# Point mutations in a minibinder against a HicA family toxin

The target is a HicA family addiction module toxin from Pirellulaceae: MGNQPQLPAREVIRKLKTFGFEKDRQKGSHVVMRNDSTGRSVTIPDHGNKPIRKGTLNSILRQSGVDPDAFWNA

The starting design was a helical minibinder of 83 residues: MNEKEIFEFFLSLSQEERIELAREAVRRFGDKFKNKRYFDLIVTILGADPEDAKEMFEMIPVKGDDLKELKKFYELAKKVLNQ

A model of the two together, with the target as the first chain:
């Protein structure tokens, strides 16, 4: 029983790109990504090397529709 | 009611309540929402941790018909939370 390391935004973005998401636009520190194949969009808070909070990452993944195991292995 | 007041209302809810609201919104509106991109962003933010949600709401532009669509989330919240 232990905590998984949380990912900074650049890693979440990189992983989502392998599933067809692309940067749609950015406003300040927030990146919007969209998958044209599924029509889904998510917003990601990008604060550099600071990891994204676990609940926030879970919400991003839930909205993305990407399988969590596939996301973590990407 | 303006977008700021609606966002402040959402932030007054617990994270658990916001996740339930998001789930119900997807169930009721998921394929019917006029601005799909806006819908997806709101759903993402509702489920986020409180510290992030506050900041993320501040970064969403609300223009044109977006306020009308945002009010649909507000109306749903009143129903879901024992309105």
């Amino acid at each position: 029983m232990g905590n998984q390391p949380q990912l900074p935004a650049r890693e979440v973005i990189r992983k989502l790109k392998t599933f067809g998401f692309e940067k749609d636009r950015q406003k300040g520190s927030h990146v919007v990504m969209r998958n044209d194949s599924t029509g889904r969009s998510v917003t990601i808070p990008d604060h550099g090397n600071k990891p994204i909070r676990k609940g926030t990452l879970n919400s991003i993944l839930r909205q993305s529709g990407v399988d969590p195991d596939a996301f973590w292995n990407a | 009611m303006n977008e700021k007041e609606i966002f402040e209302f959402f932030l007054s809810l617990s994270q658990e309540e916001r996740i339930e609201l998001a789930r119900e919104a997807v169930r009721r509106f998921g394929d019917k929402f006029k601005n799909k991109r806006y819908f997806d962003l709101i759903v993402t933010i509702l489920g986020a941790d409180p510290e992030d949600a506050k900041e993320m709401f501040e970064m969403i532009p609300v223009k044109g018909d977006d306020l009308k669509e945002l009010k649909k989330f507000y109306e749903l919240a009143k129903k879901v939370l024992n309105q």

The site spanned two neighboring surfaces of the toxin. One was built from strands and included Asp24, His30, Val32, Arg34 and the run from Ser41 to Thr43. The other was a helix carrying Gly55, Thr56, Ser59, Ile60 and Gln63, with Arg53 in the loop just before it. The binder met these surfaces with its third and fourth helices and the loop joining them.

All structures here are models, and computation rather than experiment decided whether a mutation strengthened binding, weakened it or left it alone. Each mutant was made from, and compared with, the reference, meaning the best design up to that point. Mutations always refer to the binder.

1. Ile45Thr changed a residue in the third helix that rested against the target's Thr43. Predicted affinity stayed about the same, and the starting design remained the reference. The smaller threonine only grazed Thr43, while the binder's Leu41 lost touch with the target's Val42, and its Met56 with Thr43. Close packing at this spot was apparently dispensable, at least with another compact, beta-branched side chain in place.

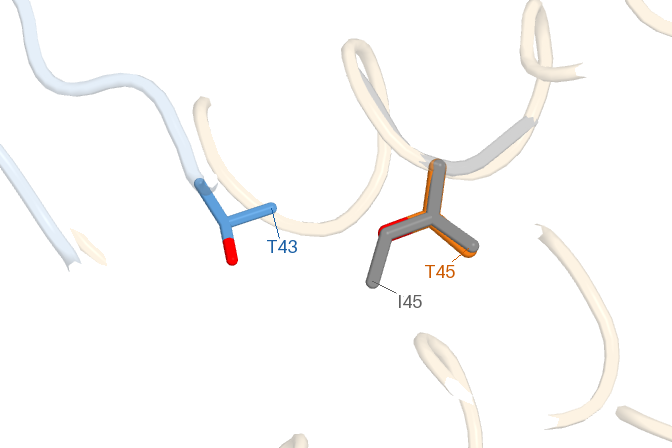
Ile45Thr beside the target's Thr43, with the old side chain in gray, the new one in orange and target residues in blue. In every panel, a dashed line is a polar contact in that particular model; the description keeps to bonds found in a majority of the models.

2. In the fourth helix, Met59 lay against the target's His30, and Met59Leu swapped it for a branched hydrophobic residue. The predicted effect was neutral, so the mutation was not kept. Leucine leaned on His30 just as methionine had, which suggests that either greasy side chain could cover the ring.

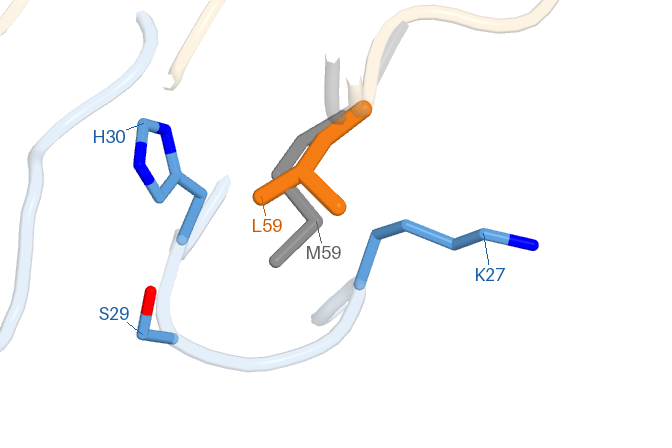
Met59Leu with the target's Lys27, Ser29 and His30.

3. Lys36Gln removed a positive charge from the third helix, where the lysine brushed the target's Gly39 and Arg40. This mutant was a poorer predicted binder and was dropped. Glutamine kept only a faint contact with Gly39. Such marginal contacts do not explain the result, particularly since removing a positive charge near an arginine might have been expected to help.

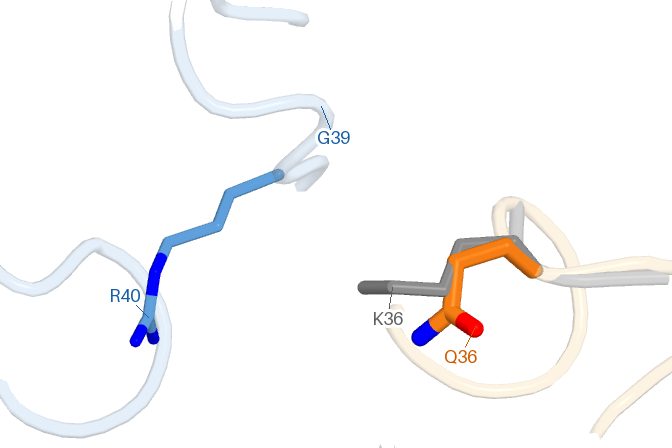
Lys36Gln near the target's Gly39 and Arg40.

4. Asp40His replaced a third-helix aspartate that bridged the two surfaces of the site. It sat against the target's Ser41 and Gln63, hydrogen bonding to the backbone of the first and to the second as well. The result was a large predicted loss. Histidine still bonded to Gln63 and made contact with Arg40 and Ser41, and the binder's Pro61 reached the target's Lys27, but the bond to the Ser41 backbone was gone. A short carboxylate is a good acceptor for a backbone NH, and a bulkier, mostly neutral ring probably could not fill that role.

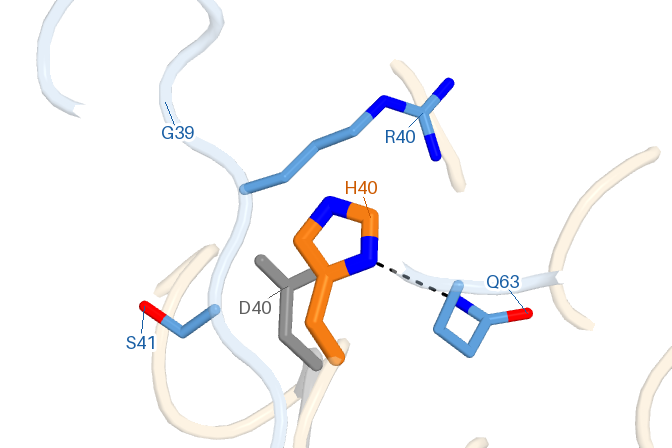
Asp40His among the target's Gly39, Arg40, Ser41 and Gln63.

5. Glu55Ala trimmed a fourth-helix glutamate that lay against the target's His30 and hydrogen bonded to both His30 and His47. Predicted affinity decreased. Alanine made no lasting contact with the toxin. A methyl group can neither reach the histidines nor accept a hydrogen bond, which likely accounts for the drop.

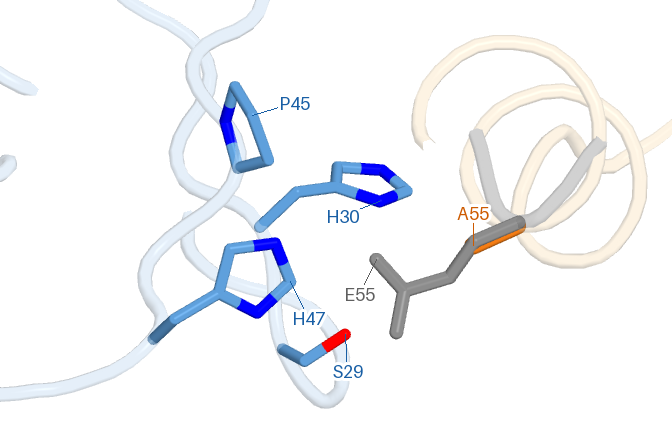
Glu55Ala with the target's Ser29, His30, Pro45 and His47.

6. Val43Ile added a carbon to a third-helix residue that only skimmed the target's Ser59 and Gln63. By the model, the mutant was about as likely to bind as the reference, which stayed in place. Isoleucine did settle against Gln63, but a little extra hydrocarbon against a polar side chain seems to have been worth little.

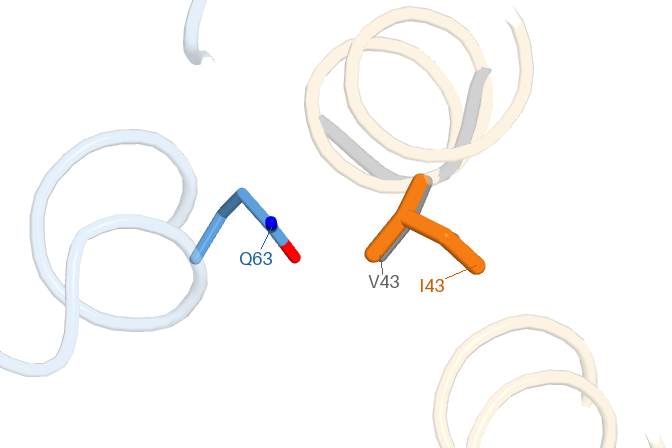
Val43Ile next to the target's Gln63.

7. Thr44His put a ring in the middle of the third helix's binding face. The threonine had nestled against the target's Thr43 and Ile60, with its backbone hydrogen bonded to Ser59. Predicted affinity fell steeply. Histidine itself was well connected: it kept those contacts, pressed against Ser59 and Gln63, and added hydrogen bonds to Ser59 and the Thr43 backbone. The binder's Asp49 also gained a bond to the target's Thr56. However, the binder's Asp40 lost its hold on Ser41 and traded its side-chain bond to Gln63 for one from its backbone. The larger residue probably crowded that neighbor out of position, a cost the new contacts could not cover.

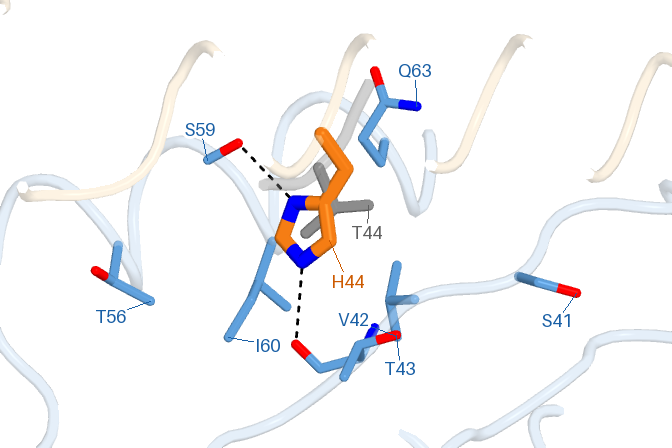
Thr44His surrounded by the target's Ser41, Val42, Thr43, Thr56, Ser59, Ile60 and Gln63.

8. Asp52Glu lengthened an acidic side chain in the fourth helix. The aspartate touched the target's Arg53 and Thr56, forming a salt bridge with the arginine and a hydrogen bond with the threonine. The predicted effect was negative. Glutamate kept the Thr56 bond but engaged the backbone of Arg53 in place of the salt bridge. The binder's Glu51 also stopped resting on Arg53, and its Glu55 lost the bond to the target's His30. With the charge unchanged, the extra methylene presumably put the carboxylate in a less useful place.

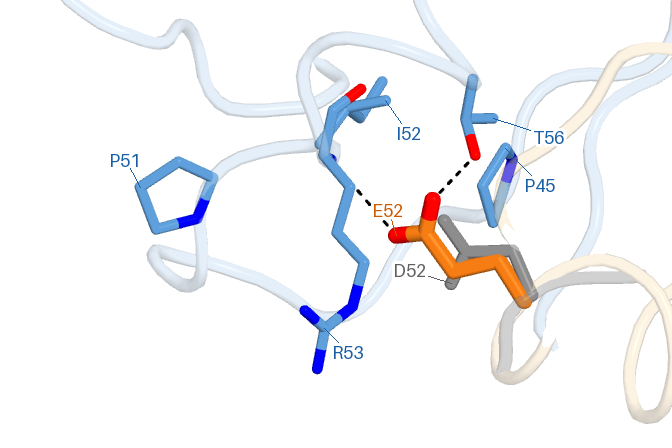
Asp52Glu with the target's Pro45, Pro51, Ile52, Arg53 and Thr56.

9. Asp40Lys reversed the charge of the residue that bonded to the target's Ser41 backbone and Gln63. This mutant was far less likely to bind, by the model, and it could not be placed reliably on the toxin, so its contacts are unknown. Lysine's ammonium group cannot accept hydrogen bonds, and it would bring a positive charge toward the target's Arg40. Together with the histidine mutant, this pointed to a need for a small acceptor, ideally an acidic one.

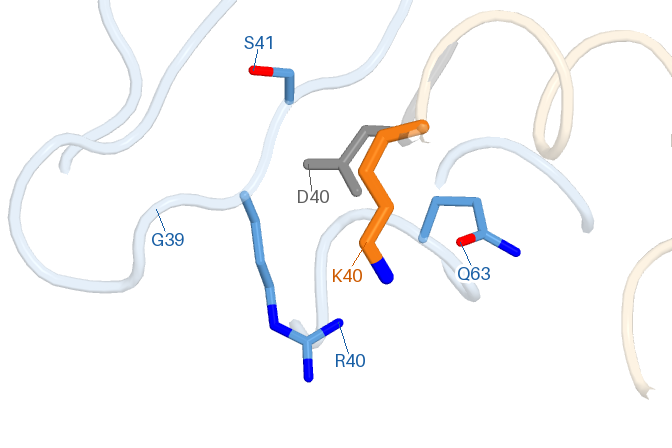
Asp40Lys with the target's Gly39, Arg40, Ser41 and Gln63.

10. Ile45Gln placed a longer, polar side chain where isoleucine had rested against the target's Thr43. A large predicted loss followed. Glutamine made only glancing contact with Thr43. The binder's Thr44 left the target's Thr43 and picked up Gln63, and its Glu55 no longer bonded to the target's His30. Threonine at position 45 had also loosened the Thr43 contact, with no penalty, so that alone cannot be the cause. More plausibly, a flexible amide fitted badly in a space suited to a compact, branched residue and unsettled its surroundings.

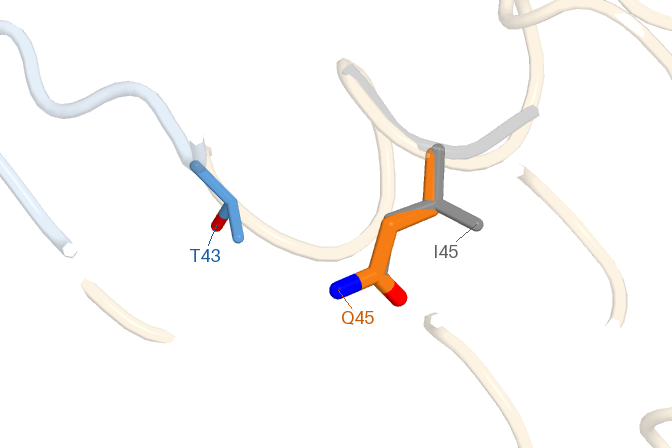
Ile45Gln beside the target's Thr43.

11. Arg37His altered a third-helix arginine that formed a salt bridge with the target's Asp24 and lay along Arg34, despite their like charges. Predicted affinity went down. Histidine gave up both contacts and hydrogen bonded to the target's Ser41 instead. Being shorter and largely uncharged, it probably could not replace the ion pair, and any relief from repulsion by Arg34 did not make up the difference.

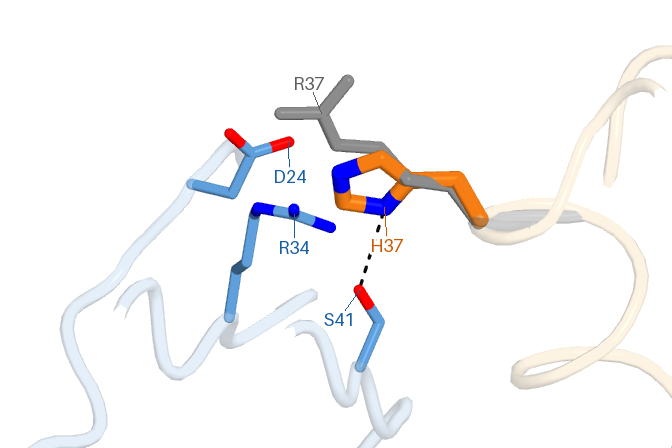
Arg37His with the target's Asp24, Arg34 and Ser41.

12. Gly47Asn introduced a side chain at the end of the third helix, where glycine came just within reach of the target's Gly55, Ser59 and Arg62. The mutant was a much poorer predicted binder, and no trustworthy bound arrangement emerged. Any explanation is therefore tentative. Glycine may have allowed the two helices to approach closely, or helped the binder's chain turn into the following loop.

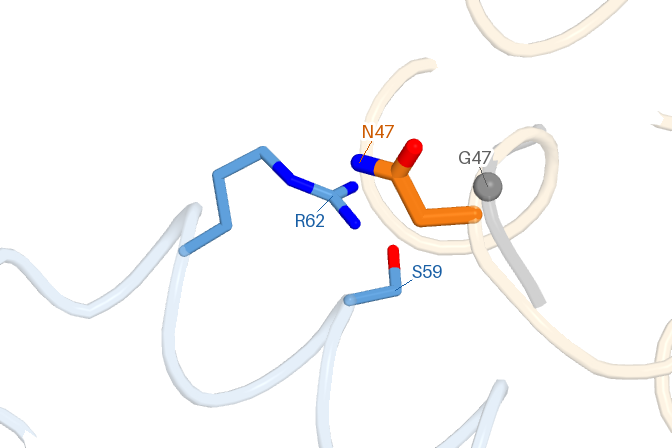
Gly47Asn, overlaid on the pose of the earlier design, with the target's Ser59 and Arg62.

13. Leu81Lys put a charged residue near the end of the fifth helix, at a position with no consistent contact with the toxin. It brought a predicted gain, and this mutant became the reference. Lysine made no regular contact with the target either, so the interface offers no explanation. One possibility is that a polar residue suited this part of the binder's own surface better than leucine did.

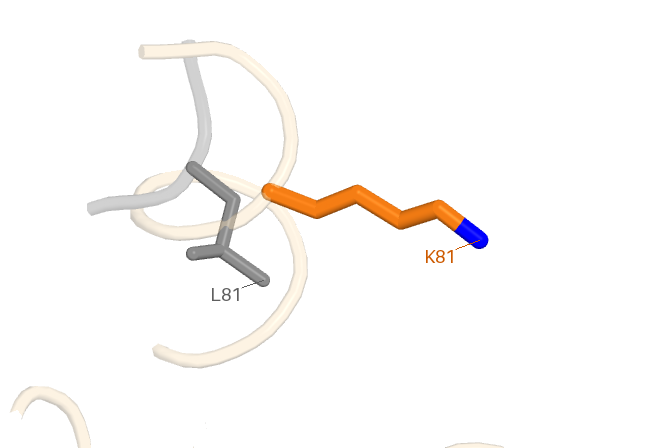
Leu81Lys, with no target residue near enough to be drawn.

14. Glu55Ser, made with Lys81 in place, substituted a small hydroxyl side chain for the glutamate that bonded to the target's His30 and His47. The outcome was a predicted loss. Serine just brushed His30 and bonded to neither histidine. Since alanine had also fallen short, polarity alone was evidently not enough, and the position seemed to need glutamate's reach and perhaps its charge.

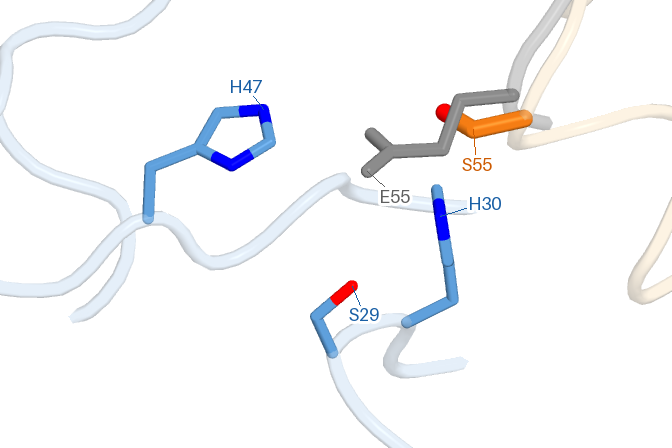
Glu55Ser with the target's Ser29, His30 and His47.

15. Val26Arg gave a long, basic side chain to a second-helix position that had no sustained contact with the target. There was no appreciable change in predicted affinity, and the mutation was left behind. Arginine did reach the target's Gln63 and hydrogen bond to it. A bond at the rim, from a flexible side chain competing with water, may simply have added little.

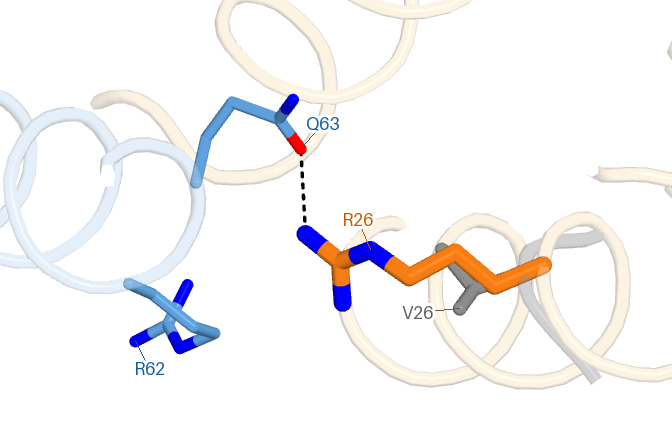
Val26Arg near the target's Arg62 and Gln63.

16. Phe73Met exchanged an aromatic ring for a flexible hydrophobic chain in the fifth helix, where phenylalanine had stayed clear of the toxin. Predicted affinity increased, making this mutant, which also carried Lys81, the new reference. Methionine did not engage the target, but contacts shifted elsewhere. The binder's Leu41 gained the target's Ser41 and its Met59 gained Gly28, while its Met56 lost Thr43 and its Arg23 came near the like-charged Arg62. Repacking within the binder may have adjusted how its helices sat on the site, though these mixed changes do not establish a cause.

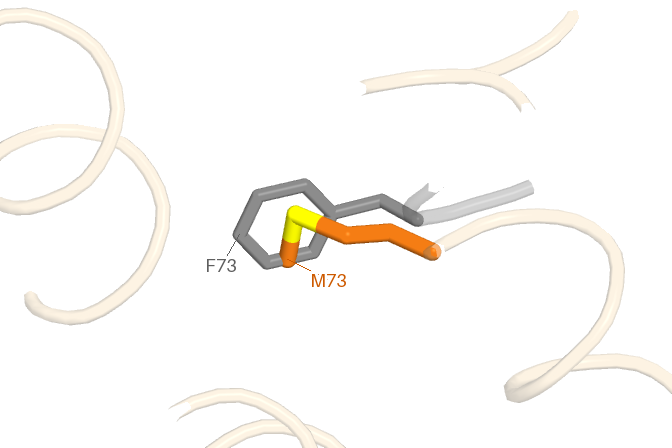
Phe73Met, with no target residue within drawing range.

17. Glu58Lys reversed the charge of a fourth-helix residue that lightly touched the target's Lys27. The mutant was less likely to bind, by the model, and was not retained. Lysine had no stable contact with the toxin. The binder's Glu55 also came away from the target's His30, and its Met56 from the target's Thr56. Repulsion from Lys27 may have nudged the helix and loosened these contacts.

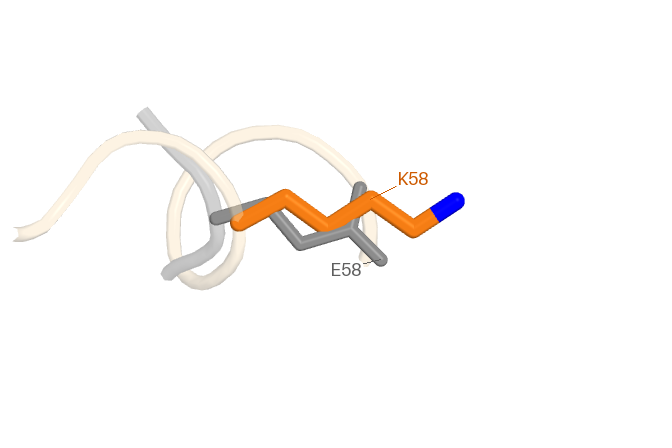
Glu58Lys, shown without target residues because none lies close enough.

The best design overall carried Leu81Lys and Phe73Met. It was a far better predicted binder than the starting design, and its interface was modelled with confidence.

Its sequence was: MNEKEIFEFFLSLSQEERIELAREAVRRFGDKFKNKRYFDLIVTILGADPEDAKEMFEMIPVKGDDLKELKKMYELAKKVKNQ

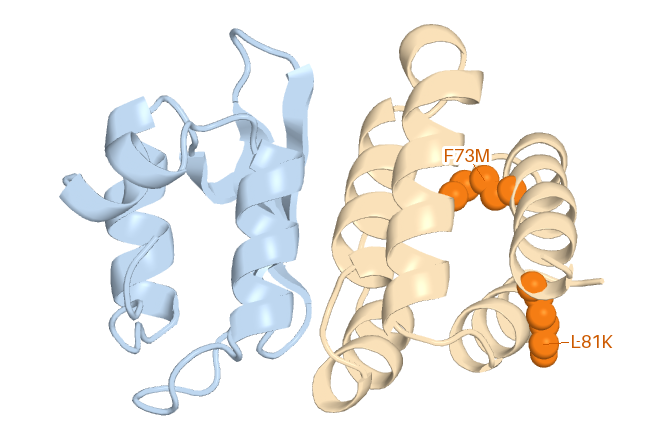
The final complex, with the target in pale blue, the binder in pale orange and the side chains at Phe73Met and Leu81Lys as orange spheres.

For this target, the predictions favor a binder that meets a basic, polar surface with carboxylates of the appropriate length. They favor a short aspartate at binder position 40 for the target's Ser41 backbone and Gln63, another at 52 for Arg53 and Thr56, and a longer glutamate at 55 for His30 and His47. Arginine at binder position 37 answers the acidic Asp24. In the final model, the binder's Asp49 also held the backbone of the target's Gly55 and Thr56, and its Leu41 and Met56 supplied hydrophobic contact, although none of these three was mutated.

Between the polar anchors, the predictions favor compact residues on the binder: threonine at 44, isoleucine or threonine at 45, and glycine at 47, with methionine or leucine at 59 to cover the target's His30. They argue against bulk at 40 or 44, a positive charge at 40 or 58, glutamine at 36 or 45, a longer acid at 52, and shorter side chains at 37 or 55. Extra contacts at the rim made no clear difference. Both predicted gains came from the fifth helix, away from the target, so the model favors preserving the anchors and looking for improvement in the scaffold behind them.